User: The target is a bacterial DUF1330 domain-containing protein: MAVYLIADVKVTDDAWISDYATNVHDIVHNHGGKYLSRSGNITTIEGEELGTTLLALLEFPSAEAVQAFVNDPAYAKYRQARQAGSISRFHIIDDTDAAGTIPYLPKG

The starting nanobody, numbered sequentially, is: QVQLVESGGGLVQAGGSLRLSCAASGSSVSKYLIGWYRQAPGKERELVAAIYRDGSTNYADSVKGRFTISRDNAKNTVYLQMNSLKPEDTAVYYCNFMELSSPRNLINAEHYWGKGTPVTVSS

Structure prediction before any mutation:
């Protein structure tokens, strides 16, 4: 089973970004996670634009691994700096299909 | 409230082994996400190994294949077996119990820490 962390980050102050970008991926990896994307190349093909700076998509082995990552003391200063310098929306979803009709996903 | 006592640290030659123990009292080890962290002089505390409530484990790349975290529910104790030790493993090692009480709010989990047990690996 996998869970996905969807991070929508609208940057309001950029002083934290270099340090965060350089260091946080190793902390993610230490909790079994990996970045699938961390991109500002956002194209809106339907609906309202998100109005954000970047989206990141991360994969973790479980919700517990995500919880361990976001609460890791080594991450705390980076999390606090990001929170102070952005409007961030972080969400997790699992690997299930709500309709139960996709053969390679469990129903959720 | 859980209380944690680490033991098993000391001085060891490179290539040697140590087994760290973290004895818990006041609550069951099975209720927590458990990790071993280390902090070398002048460096930040980093995760070394984690064991999740379902028994699955995860390791920092620098220790994979050399370190093993395990949990003994009957003894209410968590272990870190450290093999093939390197001078770079020199640090104070801390056990950490994280309370995972709310799946809808993953921020601000409570941490319980031991006092740490020093490990020195000489060349």

Model: All structures and binding effects discussed here are computed predictions, not measurements.

User: What does the binder edit p.Leu106Ile do? Leu106, in CDR3, touches target Val66 and Gln67, and its backbone hydrogen-bonds to Asn71.

Model: Predicted binding is unchanged, so the starting design remains the current lead. Isoleucine keeps that bond and rests on target Gln67 and Val70, apparently an even trade.

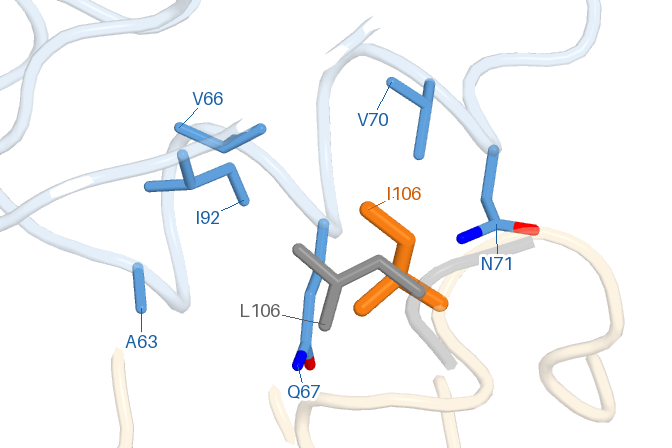
Binder edit p.Leu106Ile, old side chain gray and new orange, with target Val66, Gln67, Val70 and Asn71 in blue. The close-ups each come from a single predicted structure, whose polar contacts are dashed; the text follows the consensus of the predictions, so the two can differ.

User: And p.Tyr52Asp with p.Asn108Asp? Tyr52, in CDR2, lies against target Glu64 and Ala65; CDR3's Asn108 makes a backbone hydrogen bond to target Asn71.

Model: The pair brings a large predicted loss. No reliable pose emerges, but Asp52 might both sacrifice aromatic packing and repel target Glu64.

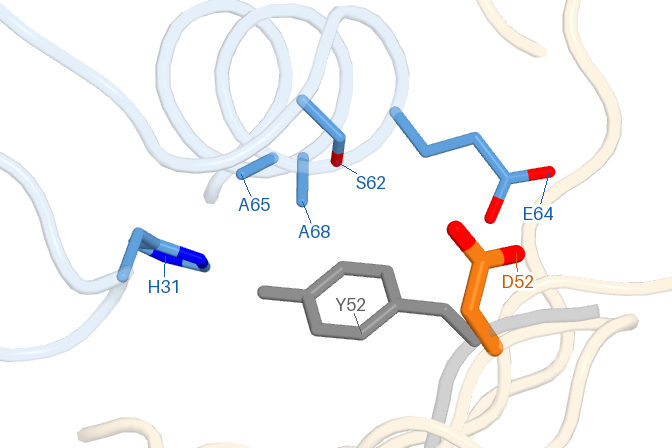
Edit p.Tyr52Asp, overlaid on the earlier pose, near target Glu64 and Ala65.

User: What about p.Ile107Leu, where CDR3 touches target Val70?

Model: It is predicted to be harmless, but is not adopted. Leucine, similarly sized and hydrophobic, keeps that contact.

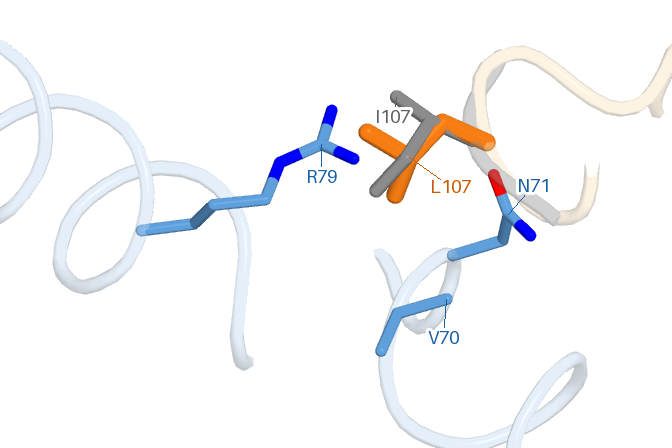
Edit p.Ile107Leu beside target Val70.

User: This round combines p.Leu33Asn and p.Leu100Phe. CDR1's Leu33 contacts target Glu64 and Ala68; CDR3's Leu100 contacts target Glu64 and Gln67.

Model: Predicted binding is weaker. The pose is uncertain, and either lost hydrophobic packing or added bulk could be responsible.

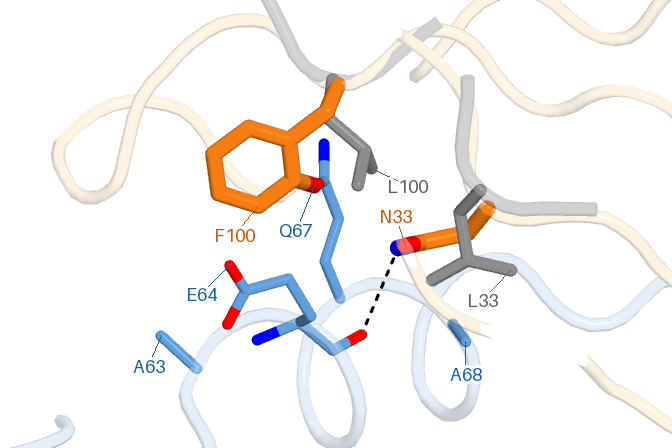
Edits p.Leu33Asn and p.Leu100Phe near target Glu64, Gln67 and Ala68.

User: And p.Leu100Phe alone, replacing that same leucine?

Model: Predicted binding holds steady, and the current lead stays. The ring meets target Gln67 and Asn71, while binder Arg53 gains a hydrogen bond to target Gln67. This implicates Asn33 in the previous loss, alone or in combination.

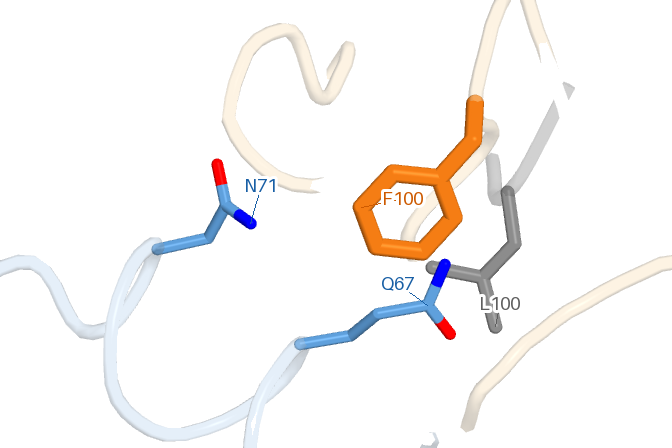
Edit p.Leu100Phe near target Gln67 and Asn71, with the old binder overlaid on the new pose.

User: How about p.Leu100Val with p.Ile107Tyr? The leucine touches target Glu64 and Gln67, the isoleucine Val70.

Model: A predicted gain makes this the current lead. Val100 only grazes those partners, Tyr107 spans target Val70 and Arg79, and binder Ser101 gains a backbone hydrogen bond to target Gln67. An aromatic ring suits arginine, and valine may let the loop settle, but their contributions are not separated.

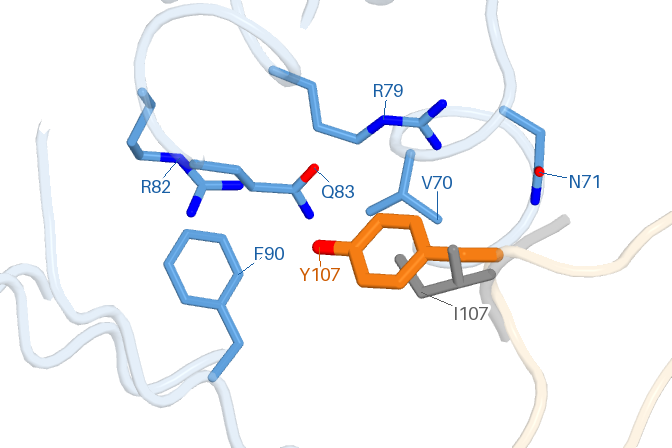
Edit p.Ile107Tyr near target Val70 and Arg79.

User: What of p.Ser101Thr with p.Tyr107Asp, altering the residues that now engage target Gln67, Val70 and Arg79?

Model: Together they are predicted to be harmful. Thr101 has no stable contact, and Asp107 retains only target Val70. Despite its opposite charge, aspartate may be too short to reach target Arg79.

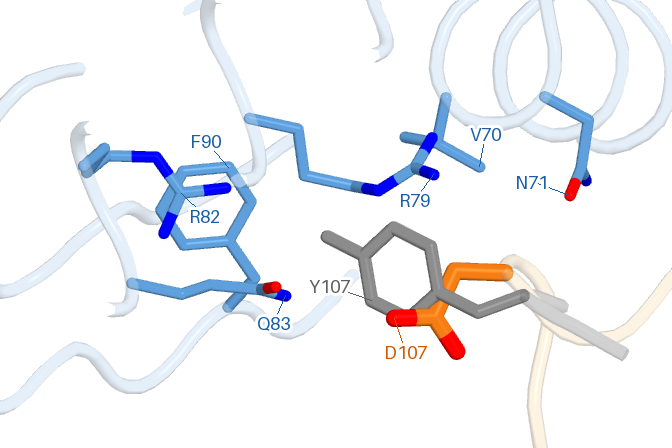
Edit p.Tyr107Asp near target Val70 and Arg79.

User: And p.Val100Leu with p.Tyr107Phe? The valine skims target Glu64 and Gln67; the tyrosine covers Val70 and Arg79.

Model: Predicted binding weakens. Phe107 keeps both partners and Leu100 touches target Gln67, but binder Ser101 loses its bond. Leucine may displace the loop, or the tyrosine hydroxyl may matter.

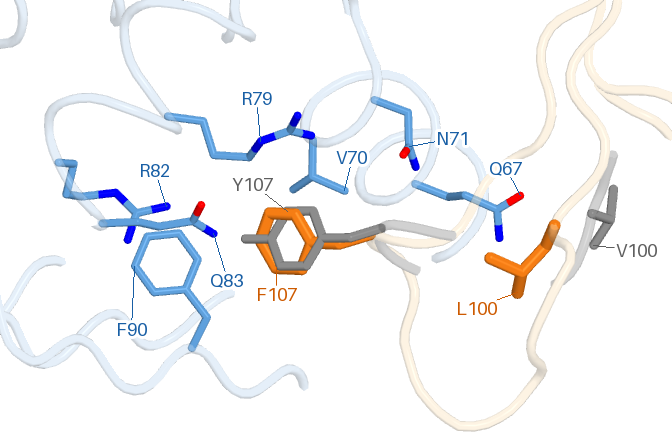
Edits p.Val100Leu and p.Tyr107Phe near target Gln67, Val70 and Arg79.

User: Next is p.Asn58Pro with p.Tyr107Lys, replacing that tyrosine again. CDR2's Asn58 touches target His31 and hydrogen-bonds to the Asn30 backbone.

Model: The result is a predicted loss. Pro58 keeps only target His31, Lys107 merely brushes target Asn71, and binder Ser101's bond disappears. Proline cannot donate a hydrogen bond, and target Arg79 may repel lysine.

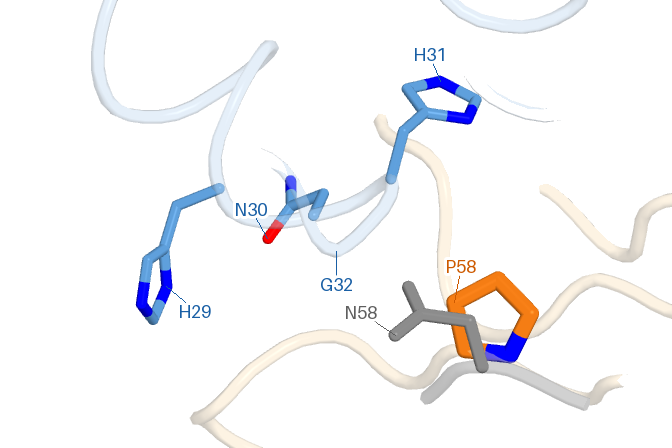
Edit p.Asn58Pro beside target Asn30 and His31.

User: What about p.Tyr52Phe with p.Tyr107Val? The first tyrosine meets target Glu64 and Ala65, the second Val70 and Arg79.

Model: Predicted binding is much weaker. Without a dependable pose, the missing hydroxyl at 52 and missing ring at 107 both remain suspects.

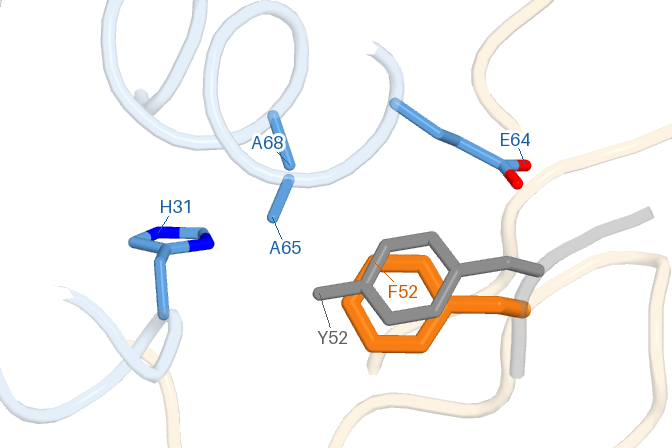
Edit p.Tyr52Phe near target His31, Glu64 and Ala65.

User: And p.Asn58Arg alone, at the contact with target Asn30 and His31?

Model: It is predicted to be very harmful. Arginine lies against target His31 and Gly32 without the Asn30 bond, and binder Ser101 loses its bond too. The long side chain may shift the binder.

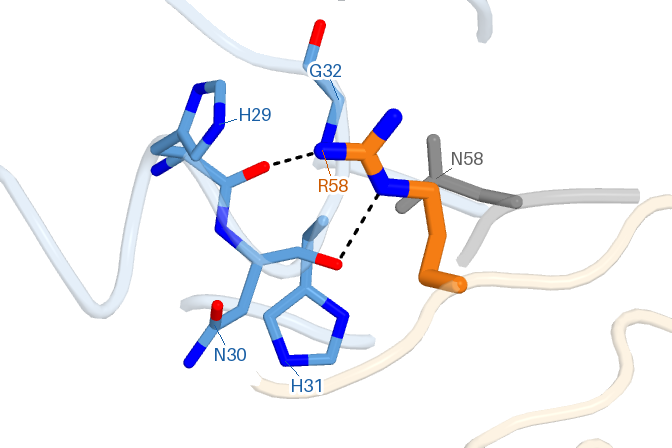
Edit p.Asn58Arg near target Asn30, His31 and Gly32.

User: How do p.Leu33Lys and p.Arg53Ile fare? Leu33 now touches target Glu64 and Gln67; CDR2's Arg53 holds target Glu64 through packing, a salt bridge and a backbone hydrogen bond.

Model: The predicted loss is large. No trustworthy pose results, but isoleucine cannot form the salt bridge, and lysine may be costly to bury.

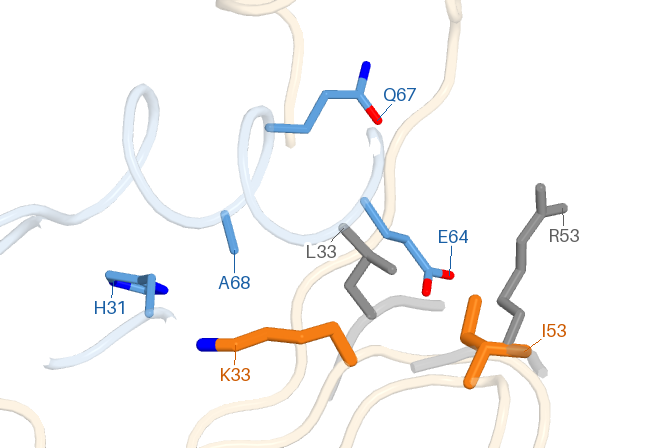
Edits p.Leu33Lys and p.Arg53Ile near target Glu64 and Gln67.

User: What does p.Asn58Tyr do where asparagine meets target Asn30 and His31?

Model: Predicted binding is far weaker. The new contacts are uncertain; the ring is plausibly too bulky for this site.

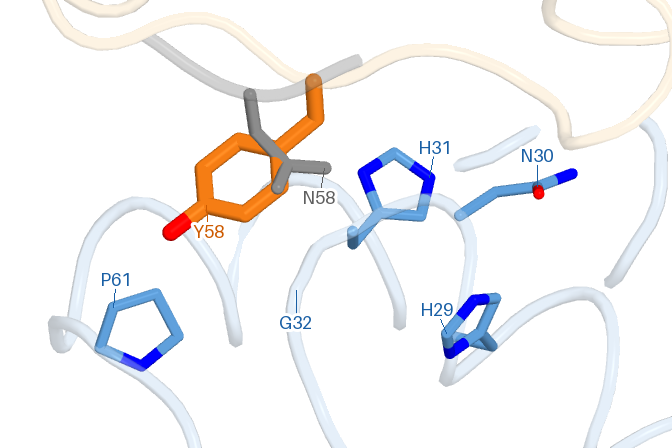
Edit p.Asn58Tyr near target Asn30, His31 and Pro61.

User: This round pairs p.Ser28Asp and p.Leu33Ile in CDR1. Ser28 has no lasting contact, while Leu33 rests on target Glu64 and Gln67.

Model: Predicted binding is stronger, and both edits join the current lead. Asp28 makes no steady contact either, Ile33 keeps target Glu64, and binder Leu47 regains target Asn30. These contacts do not clearly explain the gain.

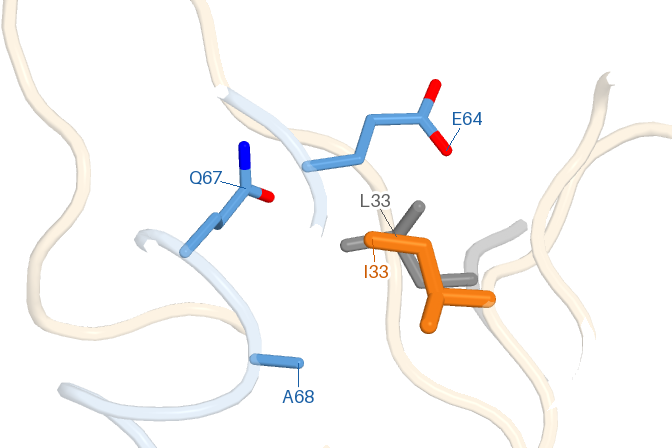
Edit p.Leu33Ile near target Glu64, Gln67 and Ala68.

User: And p.Asn58Val? In the current lead, Asn58 simply touches target His31.

Model: That gives a predicted loss. Valine keeps the contact, but binder Asn108 and Ala109 lose their backbone bonds to target Asn71. Its branched shape may nudge the whole pose.

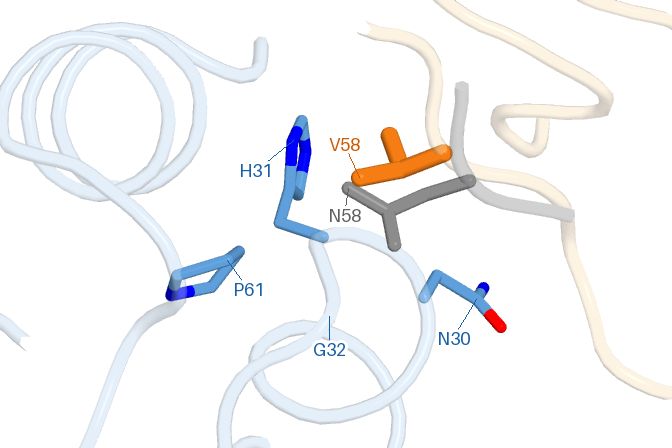
Edit p.Asn58Val beside target Asn30 and His31.

User: What about p.His111Asp? This CDR3 histidine leans on target Asn71 and hydrogen-bonds to its backbone.

Model: A large predicted gain makes this the current lead. Asp111 has no persistent contact, while binder Ile33 and Ala109 pick up target Gln67, and binder Tyr37 leaves target Pro73. The loop may seat better, though the contacts hardly explain so large an effect.

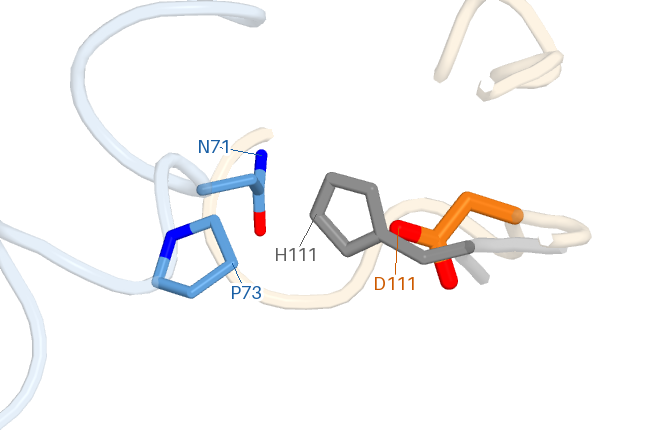
Edit p.His111Asp near target Asn71 and Pro73.

User: Next come p.Val100Ser and p.Asn108Gly. Val100 now sits against target Glu64, and Asn108 grazes target Asn71.

Model: The pair is predicted to be harmful. Ser100 hydrogen-bonds to target Glu64 and Gly108 makes a backbone bond to target Asn71, but lost hydrophobic packing or extra flexibility may outweigh both.

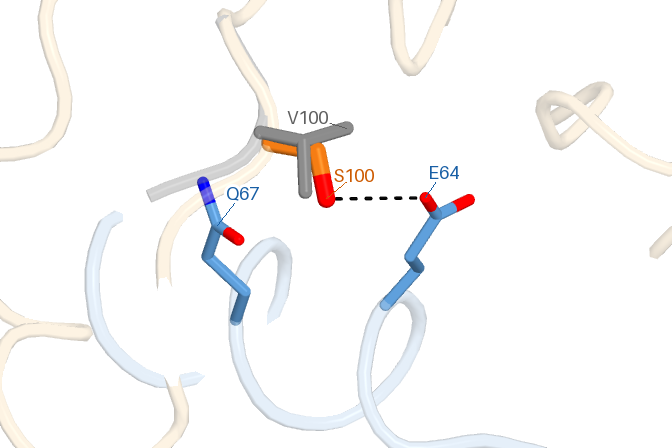
Edit p.Val100Ser near target Glu64 and Gln67.

User: And p.Asn58Ala with p.Ser101Leu? Asn58 again bonds to target Asn30 and touches His31; Ser101's backbone bonds to target Gln67.

Model: Predicted binding is about the same, so neither is kept. Ala58 retains only target His31, Leu101 keeps its bond and adds packing on target Gln67, and binder Ala60 and Asp61 engage target Asn30. These additions may offset the lost bond.

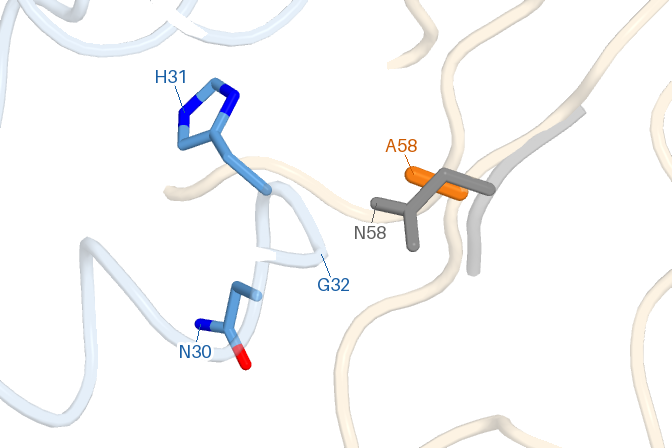
Edit p.Asn58Ala beside target Asn30 and His31.

User: How does p.Leu106Met fare? Leu106 touches target Gln67 and has a backbone bond to Asn71.

Model: It is predicted to be neutral, leaving the current lead in place. Methionine keeps both interactions and adds target Val66, Val70 and Ile92, perhaps offset by the cost of ordering a flexible side chain.

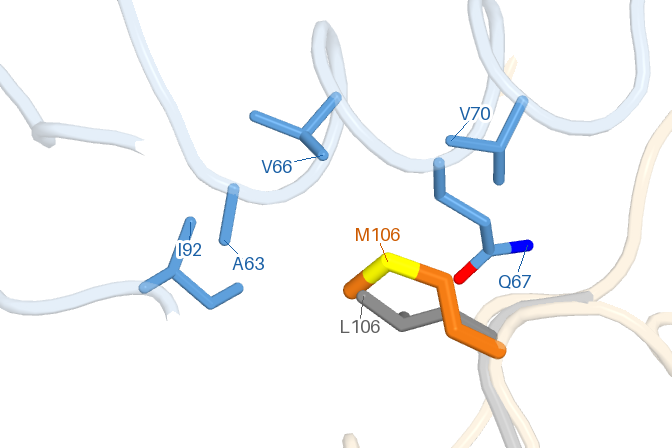
Edit p.Leu106Met near target Val66, Gln67, Val70 and Ile92.

User: Which design is best overall?

Model: The current lead, carrying p.Ser28Asp, p.Leu33Ile, p.Leu100Val, p.Ile107Tyr and p.His111Asp, has much stronger predicted binding than the start: QVQLVESGGGLVQAGGSLRLSCAASGSDVSKYIIGWYRQAPGKERELVAAIYRDGSTNYADSVKGRFTISRDNAKNTVYLQMNSLKPEDTAVYYCNFMEVSSPRNLYNAEDYWGKGTPVTVSS

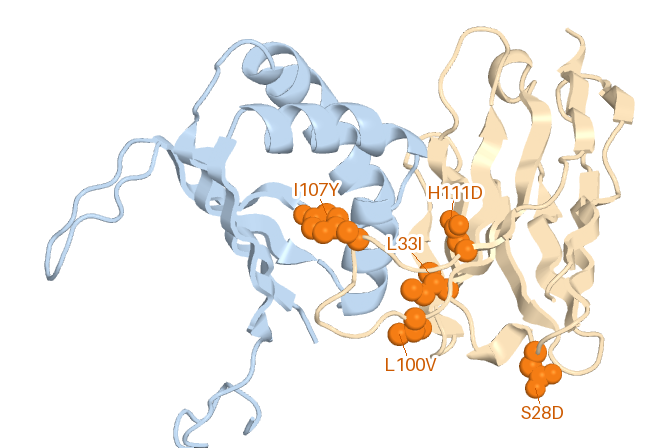
The final complex, target pale blue and binder pale orange, with side chains changed from the start as orange spheres.

User: What does this target want from a binder?

Model: The predictions favor covering its helical surface from Glu64 to Asn71. Binder Ile33, Tyr52, Arg53 and Val100 surround target Glu64 with packing and a positive charge. Binder Met98 lies along that helix, while backbone bonds from binder 99, 101 and 106 hold target Gln67 and Asn71. At the edges, binder Tyr107 meets target Val70 and Arg79; binder Leu47, Asn58 and Asp61 meet target His29 to His31; and binder Glu44 pairs with target Lys77.

On the binder, they favor aliphatic residues at 33, 100 and 106, tyrosines at 52 and 107, arginine at 53, asparagine or possibly alanine at 58, and aspartate over histidine at 111. They disfavor bulky or branched residues at 58 and, judging only from paired edits, polar residues at 33 and charges at 52 or 107. Extra contacts alone do not ensure a predicted gain.